The surface covered by the binder was a largely hydrophobic patch of strands and loops, bordered by charged side chains, on a TF-B3 domain-containing protein from Saliceae. The binder was a nanobody, and each chain is numbered sequentially here, without an antibody scheme. All structures were modeled, and all binding outcomes were predicted from them rather than measured.

Target sequence: MENFTKKLDSTDVQRRLTLPENCLKDFPKDHEANLKFKDEEGQVWTFRCRVSPGRSSKPALSGDWFSFVRKKGLSTGDVIVIISDKEKDVAAGEHFKIKIKKSASTHHQN

Starting nanobody: DVQLVESGGGLVQPGGSLRLSCAASESINIFNAMAWYRQGPGEQRELVAVIFTEELTYYADSVKGRFTISRDNAKNMVYLLMSNLRPEDTAVYYCNRGAQGPWGQGTQVTVSS

Predicted starting complex, target first:
Amino acid sequence: MENFTKKLDSTDVQRRLTLPENCLKDFPKDHEANLKFKDEEGQVWTFRCRVSPGRSSKPALSGDWFSFVRKKGLSTGDVIVIISDKEKDVAAGEHFKIKIKKSASTHHQN
Amino acid sequence: DVQLVESGGGLVQPGGSLRLSCAASESINIFNAMAWYRQGPGEQRELVAVIFTEELTYYADSVKGRFTISRDNAKNMVYLLMSNLRPEDTAVYYCNRGAQGPWGQGTQVTVSS
């Protein structure tokens, strides 16, 4: 079982979840896919992954991402964990799982 | 550093099939794409296929429809299933992430009648 853990920064909560700089750089031309993420409540979210050569080399997840942030009340400093554990859901097919760890320090008066 | 070890090459006839394997020495981040490259005699190394997920892959035009890249993150493995092989597929095949060194020794594929 492999996972991805990130402490969210301001870009993540305001726009799109940025991924590590070189993780998709092998793609030689524009590519995109809709990836399925299942949260801890069983809801499936579709995050759009787009790869463009010659950009910052930092790909990102968009699509339902901003709705996910708002629905879960995510703030800068919260932690997400994405898991590729392929407990296959026959009806939904293969998906990632996404978990949230709220930070005590993200409780802030705004 | 993650070390990548390629295997599964060999001598096959045109039209034959081979499955190459790439074993990683440690877990690969689920958001790292993995790729196969090849280098024929006297040629530069060229990209063959890339996989992020089954829904986000790339194939060079010369291998589309004949080669399939896959990965098993639980086993730290990447595969290249090669079908309908042609003499021009003869090369040393390398697995890599990010097209950066160090490159492994590769695995030789020779397609000859």

At the start, Ile30 and Phe31 in the nanobody's first binding loop, CDR1, lay against target Phe4 and Ile82. CDR2 gathered around target Phe27, while framework Tyr37 and the CDR3 backbone hydrogen-bonded to target Asp26. Throughout, residues belong to the nanobody unless identified as the target's.

## Variant 1: positions 30 and 99

With histidine in place of Ile30 and threonine in place of Ala99, predicted affinity was far lower than that of the starting design, which remained the current lead. Ile30 had nestled among target Phe4, Ile82 and Phe96, and the backbone of Ala99 in CDR3 had bonded to target Asp26. The variant could not be placed reliably on the target. Polar histidine may have suited the hydrophobic patch poorly, but neither mutation was tested alone.

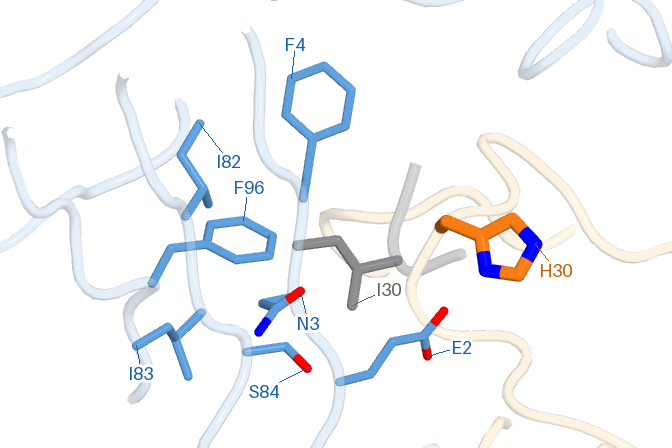
Histidine (orange) in place of Ile30 (gray), overlaid on the earlier pose, with target residues in blue, including Phe4, Ile82 and Phe96. Only one of the repeated predictions is pictured each time, with dashes for its possible hydrogen bonds; a bond that most other predictions lack is treated as absent in the text.

## Variant 2: positions 31 and 56

With leucine in place of Phe31 and phenylalanine in place of Leu56, predicted affinity rose. In CDR2, Phe56 kept leucine's contacts with target Phe27, His31, Glu32 and Ala33 and also reached target Leu35 and Cys49. Leu31 still met target Phe4, Leu19 and Ile82, though no longer target Phe37. Nearby, Ser27 and Ile28 gained hydrogen bonds to the backbone of target Met1 and Glu2, while CDR3 let go of target Lys25.

Either fuller packing by the ring or a better-seated CDR1 could explain the gain. Both mutations were carried forward.

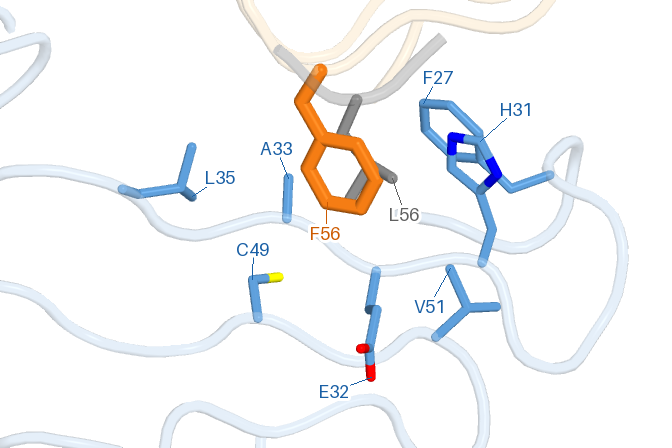
Phenylalanine in place of Leu56, with target Phe27, His31, Leu35 and Cys49.

## Variant 3: position 53

The predicted change in binding for valine in place of Thr53 was a large decrease, and the current lead was kept. This CDR2 threonine had rested against target Phe96; with valine, no dependable complex emerged. The two side chains are similar in shape, but valine has a methyl where threonine has a hydroxyl. The hydroxyl therefore probably mattered, although the contacts did not show how.

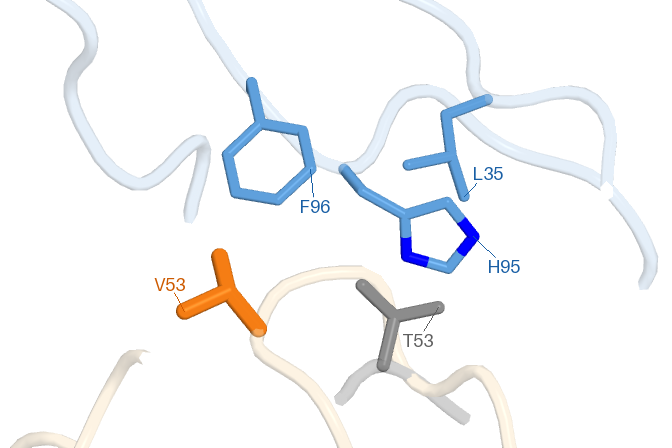
Valine in place of Thr53, overlaid on the earlier pose beside target Leu35, His95 and Phe96.

## Variant 4: positions 51 and 53

A variant with methionine in place of Ile51 and leucine in place of Thr53 was predicted to bind far more weakly than the current lead, and was discarded. Ile51 in CDR2 had only grazed target Phe27, whereas Thr53 had leaned on target Phe96. The new binding geometry was uncertain. The result fitted a need for a small polar residue at 53, though methionine may have contributed.

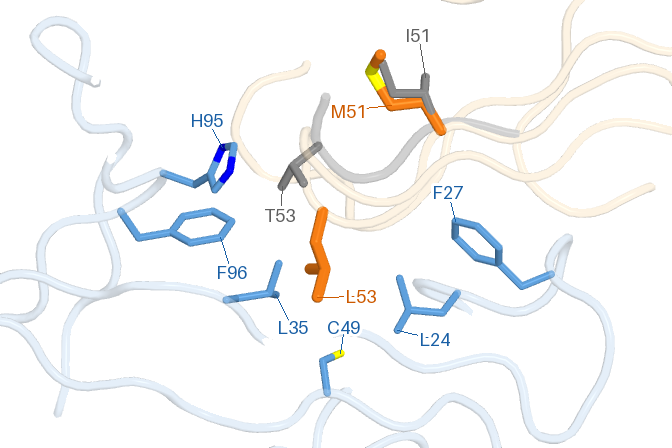
Leucine in place of Thr53 and methionine in place of Ile51, overlaid on the earlier pose near target Phe27, Leu35 and Phe96.

## Variant 5: positions 32 and 53

With glutamine in place of Asn32 and valine in place of Thr53, modeled affinity fell sharply, and neither was retained. Asn32 in CDR1 had brushed target Asn22 and Cys23, but the variant had no trustworthy placement to compare. Because valine alone had already been damaging beside target Phe96, this result said little about glutamine.

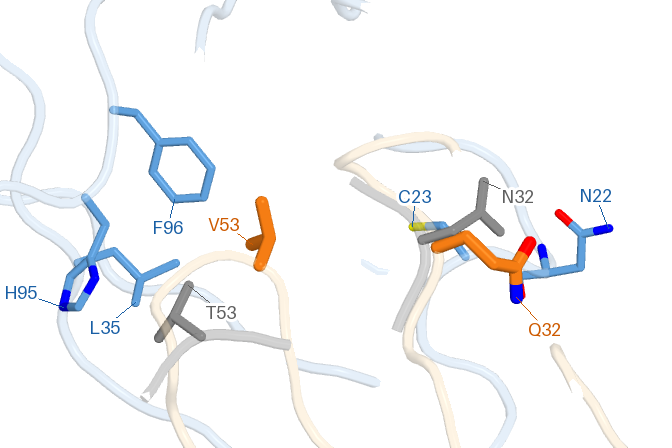
Valine in place of Thr53 and glutamine in place of Asn32, overlaid on the earlier pose near target Asn22, Cys23 and Phe96.

## Variant 6: positions 31 and 33

The computed effect of phenylalanine in place of Leu31 and proline in place of Ala33 was a large loss of affinity, so the current lead stood. Ala33 in CDR1 had made a backbone hydrogen bond with target Cys23. Proline, which has no amide hydrogen to donate, lost that bond and the contact with target Phe27.

Phe31 touched target Cys23 instead of target Ile82, and the bonds from Ser27 and Ile28 to the target's amino terminus disappeared. Disrupted backbone pairing was a plausible cause, with either mutation possibly responsible.

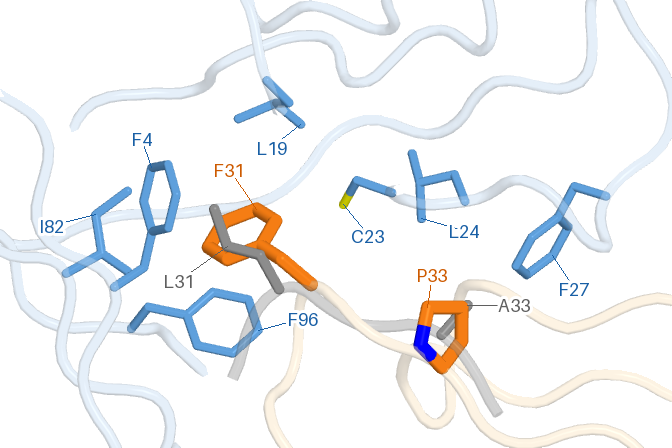
Phenylalanine in place of Leu31 and proline in place of Ala33, with target Phe4, Leu19, Cys23 and Leu24.

## Variant 7: positions 28 and 31

Threonine in place of both Ile28 and Leu31 gave a far lower predicted affinity than the current lead's, and the pair was dropped. Ile28 had paired through its backbone with target Glu2, and Leu31 had sat among target Phe4, Leu19 and Ile82. No convincing arrangement was found for the variant. A short, polar threonine at 31 might have left that greasy surface poorly covered.

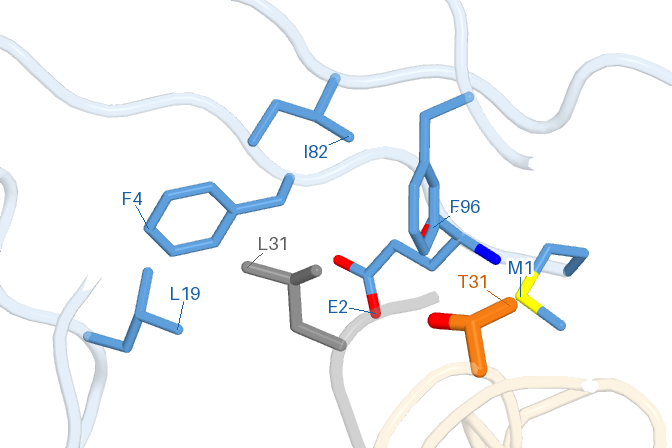
Threonine in place of Leu31, overlaid on the earlier pose near target Phe4, Leu19 and Ile82.

## Variant 8: position 52

With leucine in place of Phe52, predicted affinity rose, and this variant became the current lead. The smaller CDR2 side chain stayed against target Leu24 and Phe27 but gave up target Leu35 and Phe96. Elsewhere, Tyr37 gained packing against target Asp26, and Leu31 lost touch with target Ile82.

The gain belonged to this single mutation, yet the contacts did not readily explain it. Leucine may have fitted more comfortably in a space shared with Phe56.

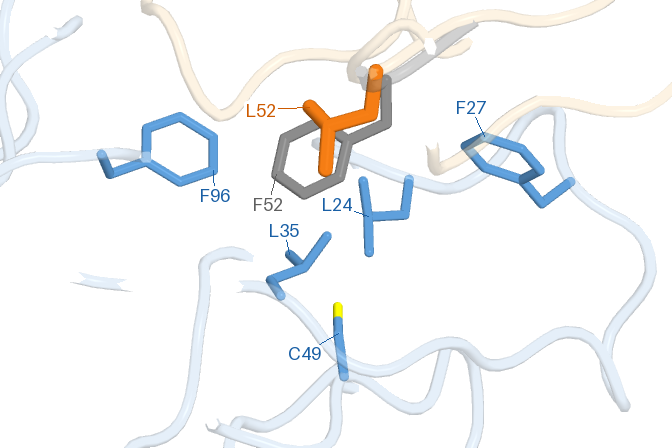
Leucine in place of Phe52, with target Leu24, Phe27, Leu35 and Phe96.

## Variant 9: positions 51 and 57

The predicted change for phenylalanine in place of both Ile51 and Thr57 was a decrease in binding, and neither CDR2 mutation was kept. Phe51 found no consistent partner on the target, and Phe57 merely preserved threonine's backbone hydrogen bond to target His31. Phe56 traded target Leu35 for target Leu24, while Ile30 and Ala33 lost some packing. The added bulk seemed to disturb its neighbors without offering useful contact.

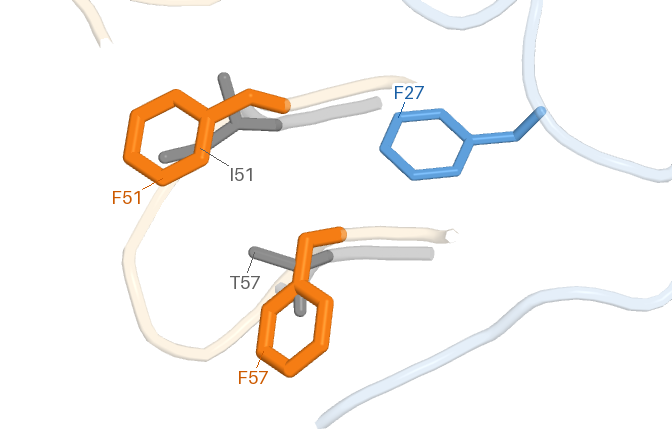
Phenylalanine in place of Thr57 and of Ile51, with target Phe27.

## Variant 10: positions 56 and 97

A variant with methionine in place of Phe56 and aspartate in place of Arg97 had far lower computed affinity than the current lead and was set aside. Its position on the target was unresolved. It lacked the ring that had spanned target Phe27, Leu35 and Cys49, and it reversed a CDR3 charge at the fringe of target Asp26. Lost packing and repulsion between carboxylates were both possible explanations.

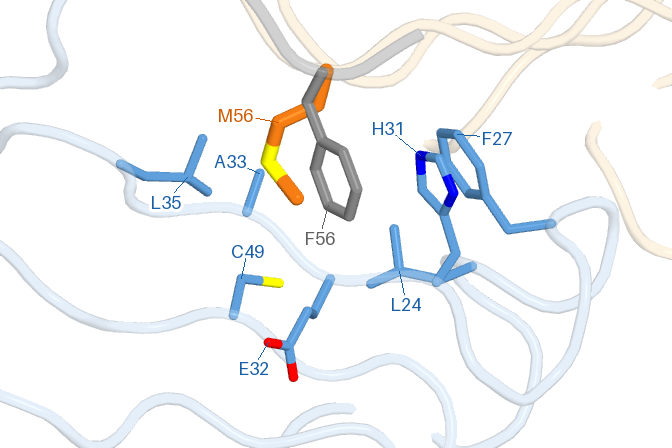
Methionine in place of Phe56, overlaid on the earlier pose near target Phe27, His31, Leu35 and Cys49.

## Variant 11: positions 52 and 56

With tryptophan in place of Leu52 and methionine in place of Phe56, predicted affinity fell, leaving the current lead unchanged. Trp52 extended to target Leu19, Leu35 and Cys49. Met56 gained target Val51 but surrendered target Glu32, Leu35 and Cys49. Leu31 also lost target Leu19, and Asn29 lost its hydrogen bond to target Asn3. The large indole thus appeared mainly to take over surface that other residues had already covered.

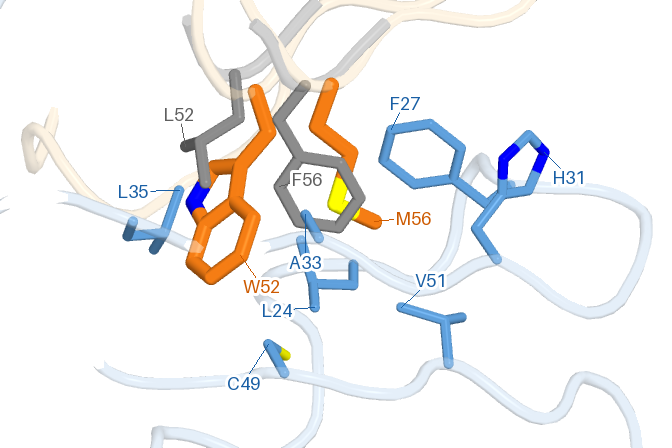
Methionine in place of Phe56 and tryptophan in place of Leu52, with target Phe27, Leu35, Cys49 and Val51.

## Variant 12: positions 30 and 58

The modeled effect of leucine in place of Ile30 and phenylalanine in place of Tyr58 was weaker binding, and the pair was not adopted. Leu30 kept most of isoleucine's contacts but lost target Met1, and neighboring Leu31 lost target Leu19. In CDR2, Phe58 met target Phe27, Pro28 and His31 just as tyrosine had. Isoleucine's branching or tyrosine's hydroxyl may have mattered, but these modest differences did not settle which.

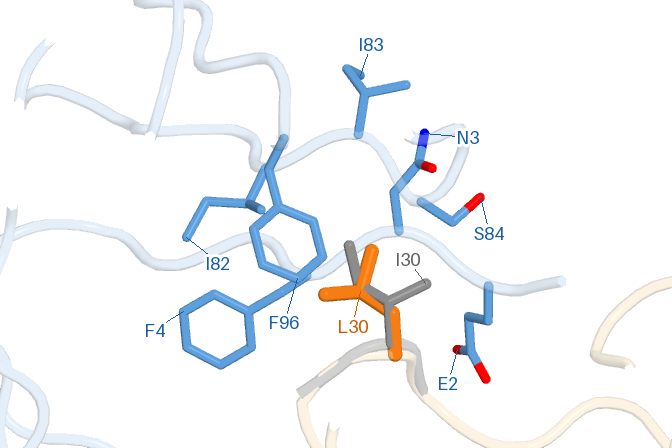
Leucine in place of Ile30, with target Glu2, Ile82, Ile83 and Phe96.

## Variant 13: positions 50 and 57

Histidine in place of Val50 and glutamine in place of Thr57 left expected affinity far below that of the current lead, which was retained. Within CDR2, Val50 had pressed against target Asp26 and Phe27, and the Thr57 backbone had bonded to target His31. The variant's model was too uncertain to interpret, although a larger, polar histidine could have crowded target Phe27.

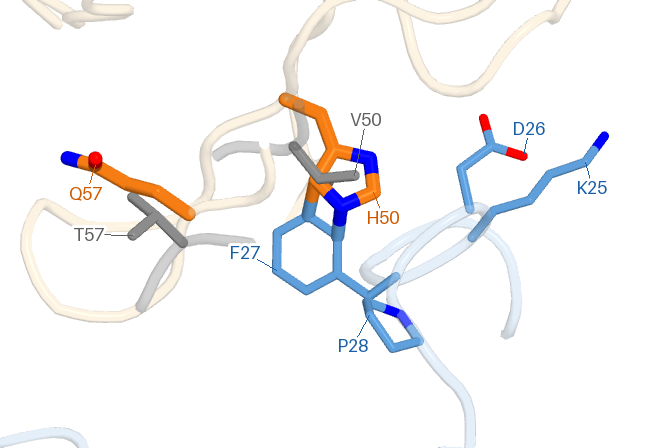
Histidine in place of Val50 and glutamine in place of Thr57, overlaid on the earlier pose near target Asp26, Phe27 and Pro28.

## Variant 14: positions 54 and 100

With glutamine in place of Glu54 and lysine in place of Gln100, predicted affinity held roughly steady, and the current lead stayed. Glu54 in CDR2 had lain against target Glu94, making a backbone hydrogen bond despite their like charges. Gln54 only skimmed target Lys88 and Glu94, so relief of repulsion may have been offset by lost contact. In CDR3, lysine, like glutamine, scarcely reached target Asn22.

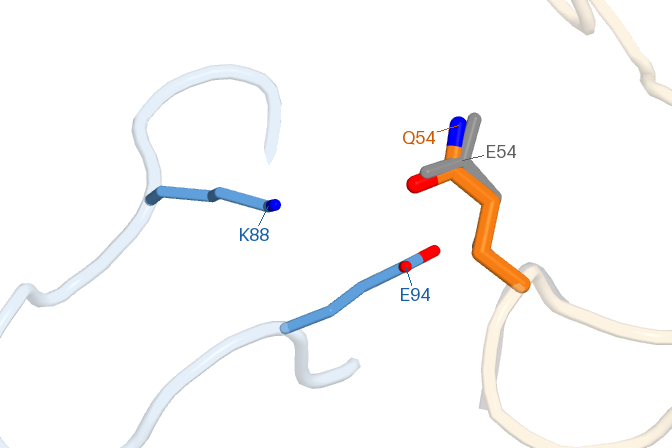
Glutamine in place of Glu54, with target Lys88 and Glu94.

## Variant 15: positions 32 and 55

The predicted change in binding for glutamine in place of Asn32 and alanine in place of Glu55 was an increase, and both entered the current lead. Gln32, one methylene longer than asparagine, kept the packing against target Cys23 and added a hydrogen bond to its backbone. Position 55 in CDR2 remained peripheral, but alanine removed a negative charge near target Glu94, and neighboring Glu54 formed a salt bridge with target Lys88. The new hydrogen bond, the better charge balance or both may have helped.

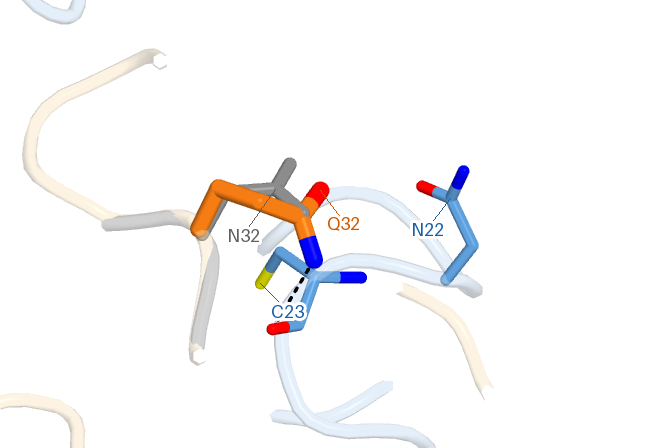
Glutamine in place of Asn32, with target Asn22 and Cys23.

## Variant 16: positions 51 and 56

A variant with leucine in place of Ile51 and isoleucine in place of Phe56 had far lower predicted affinity than the current lead and was rejected. Leu51 made no lasting contact. Ile56 still met target Phe27, Ala33, Leu35 and Cys49 but lost target Leu24, His31 and Glu32. The Glu54 salt bridge and the Thr57 hydrogen bond vanished too, suggesting that the broad ring had helped to seat CDR2.

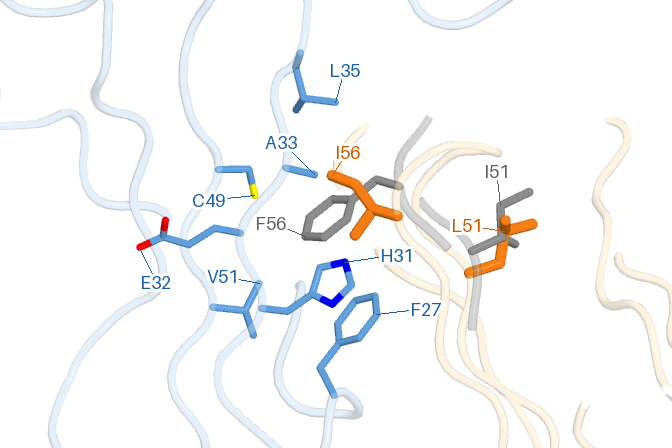
Isoleucine in place of Phe56 and leucine in place of Ile51, with target Phe27, His31, Leu35 and Cys49.

## What the predictions favored

The best design was variant 15, predicted to bind far better than the starting nanobody. It had acquired Leu31, Gln32, Leu52, Ala55 and Phe56.

Final nanobody: DVQLVESGGGLVQPGGSLRLSCAASESINILQAMAWYRQGPGEQRELVAVILTEAFTYYADSVKGRFTISRDNAKNMVYLLMSNLRPEDTAVYYCNRGAQGPWGQGTQVTVSS

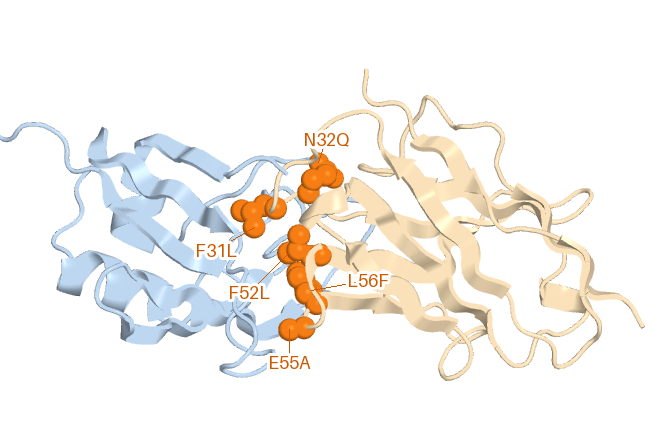
The final complex, with the target in pale blue, the binder in pale orange and the side chains that differ from the start as orange spheres.

The predictions favored hydrophobic side chains of well-matched size. In CDR1, aliphatic Ile30 and Leu31 covered target Phe4, Leu19, Ile82 and Phe96. In CDR2, compact Val50 and Leu52 joined aromatic Phe56 and Tyr58 around target Phe27, with small, polar Thr53 beside target Phe96. Around this core, the favored design made hydrogen bonds from CDR1 to the target's amino terminus, from Gln32 and Ala33 to target Cys23, and from Tyr37 and CDR3 to target Asp26. Glu54, next to a neutral residue at 55, paired with target Lys88.

The predictions disfavored purely hydrophobic replacements at 53, polar residues at 30, 31 or 50, proline at 33, aspartate at 97, aromatic bulk at 52, replacement of Ile51 and loss of the ring at 56. Only the preferences for leucine over phenylalanine at 52 and threonine over valine at 53 rested on single mutations; the others were inferred from pairs.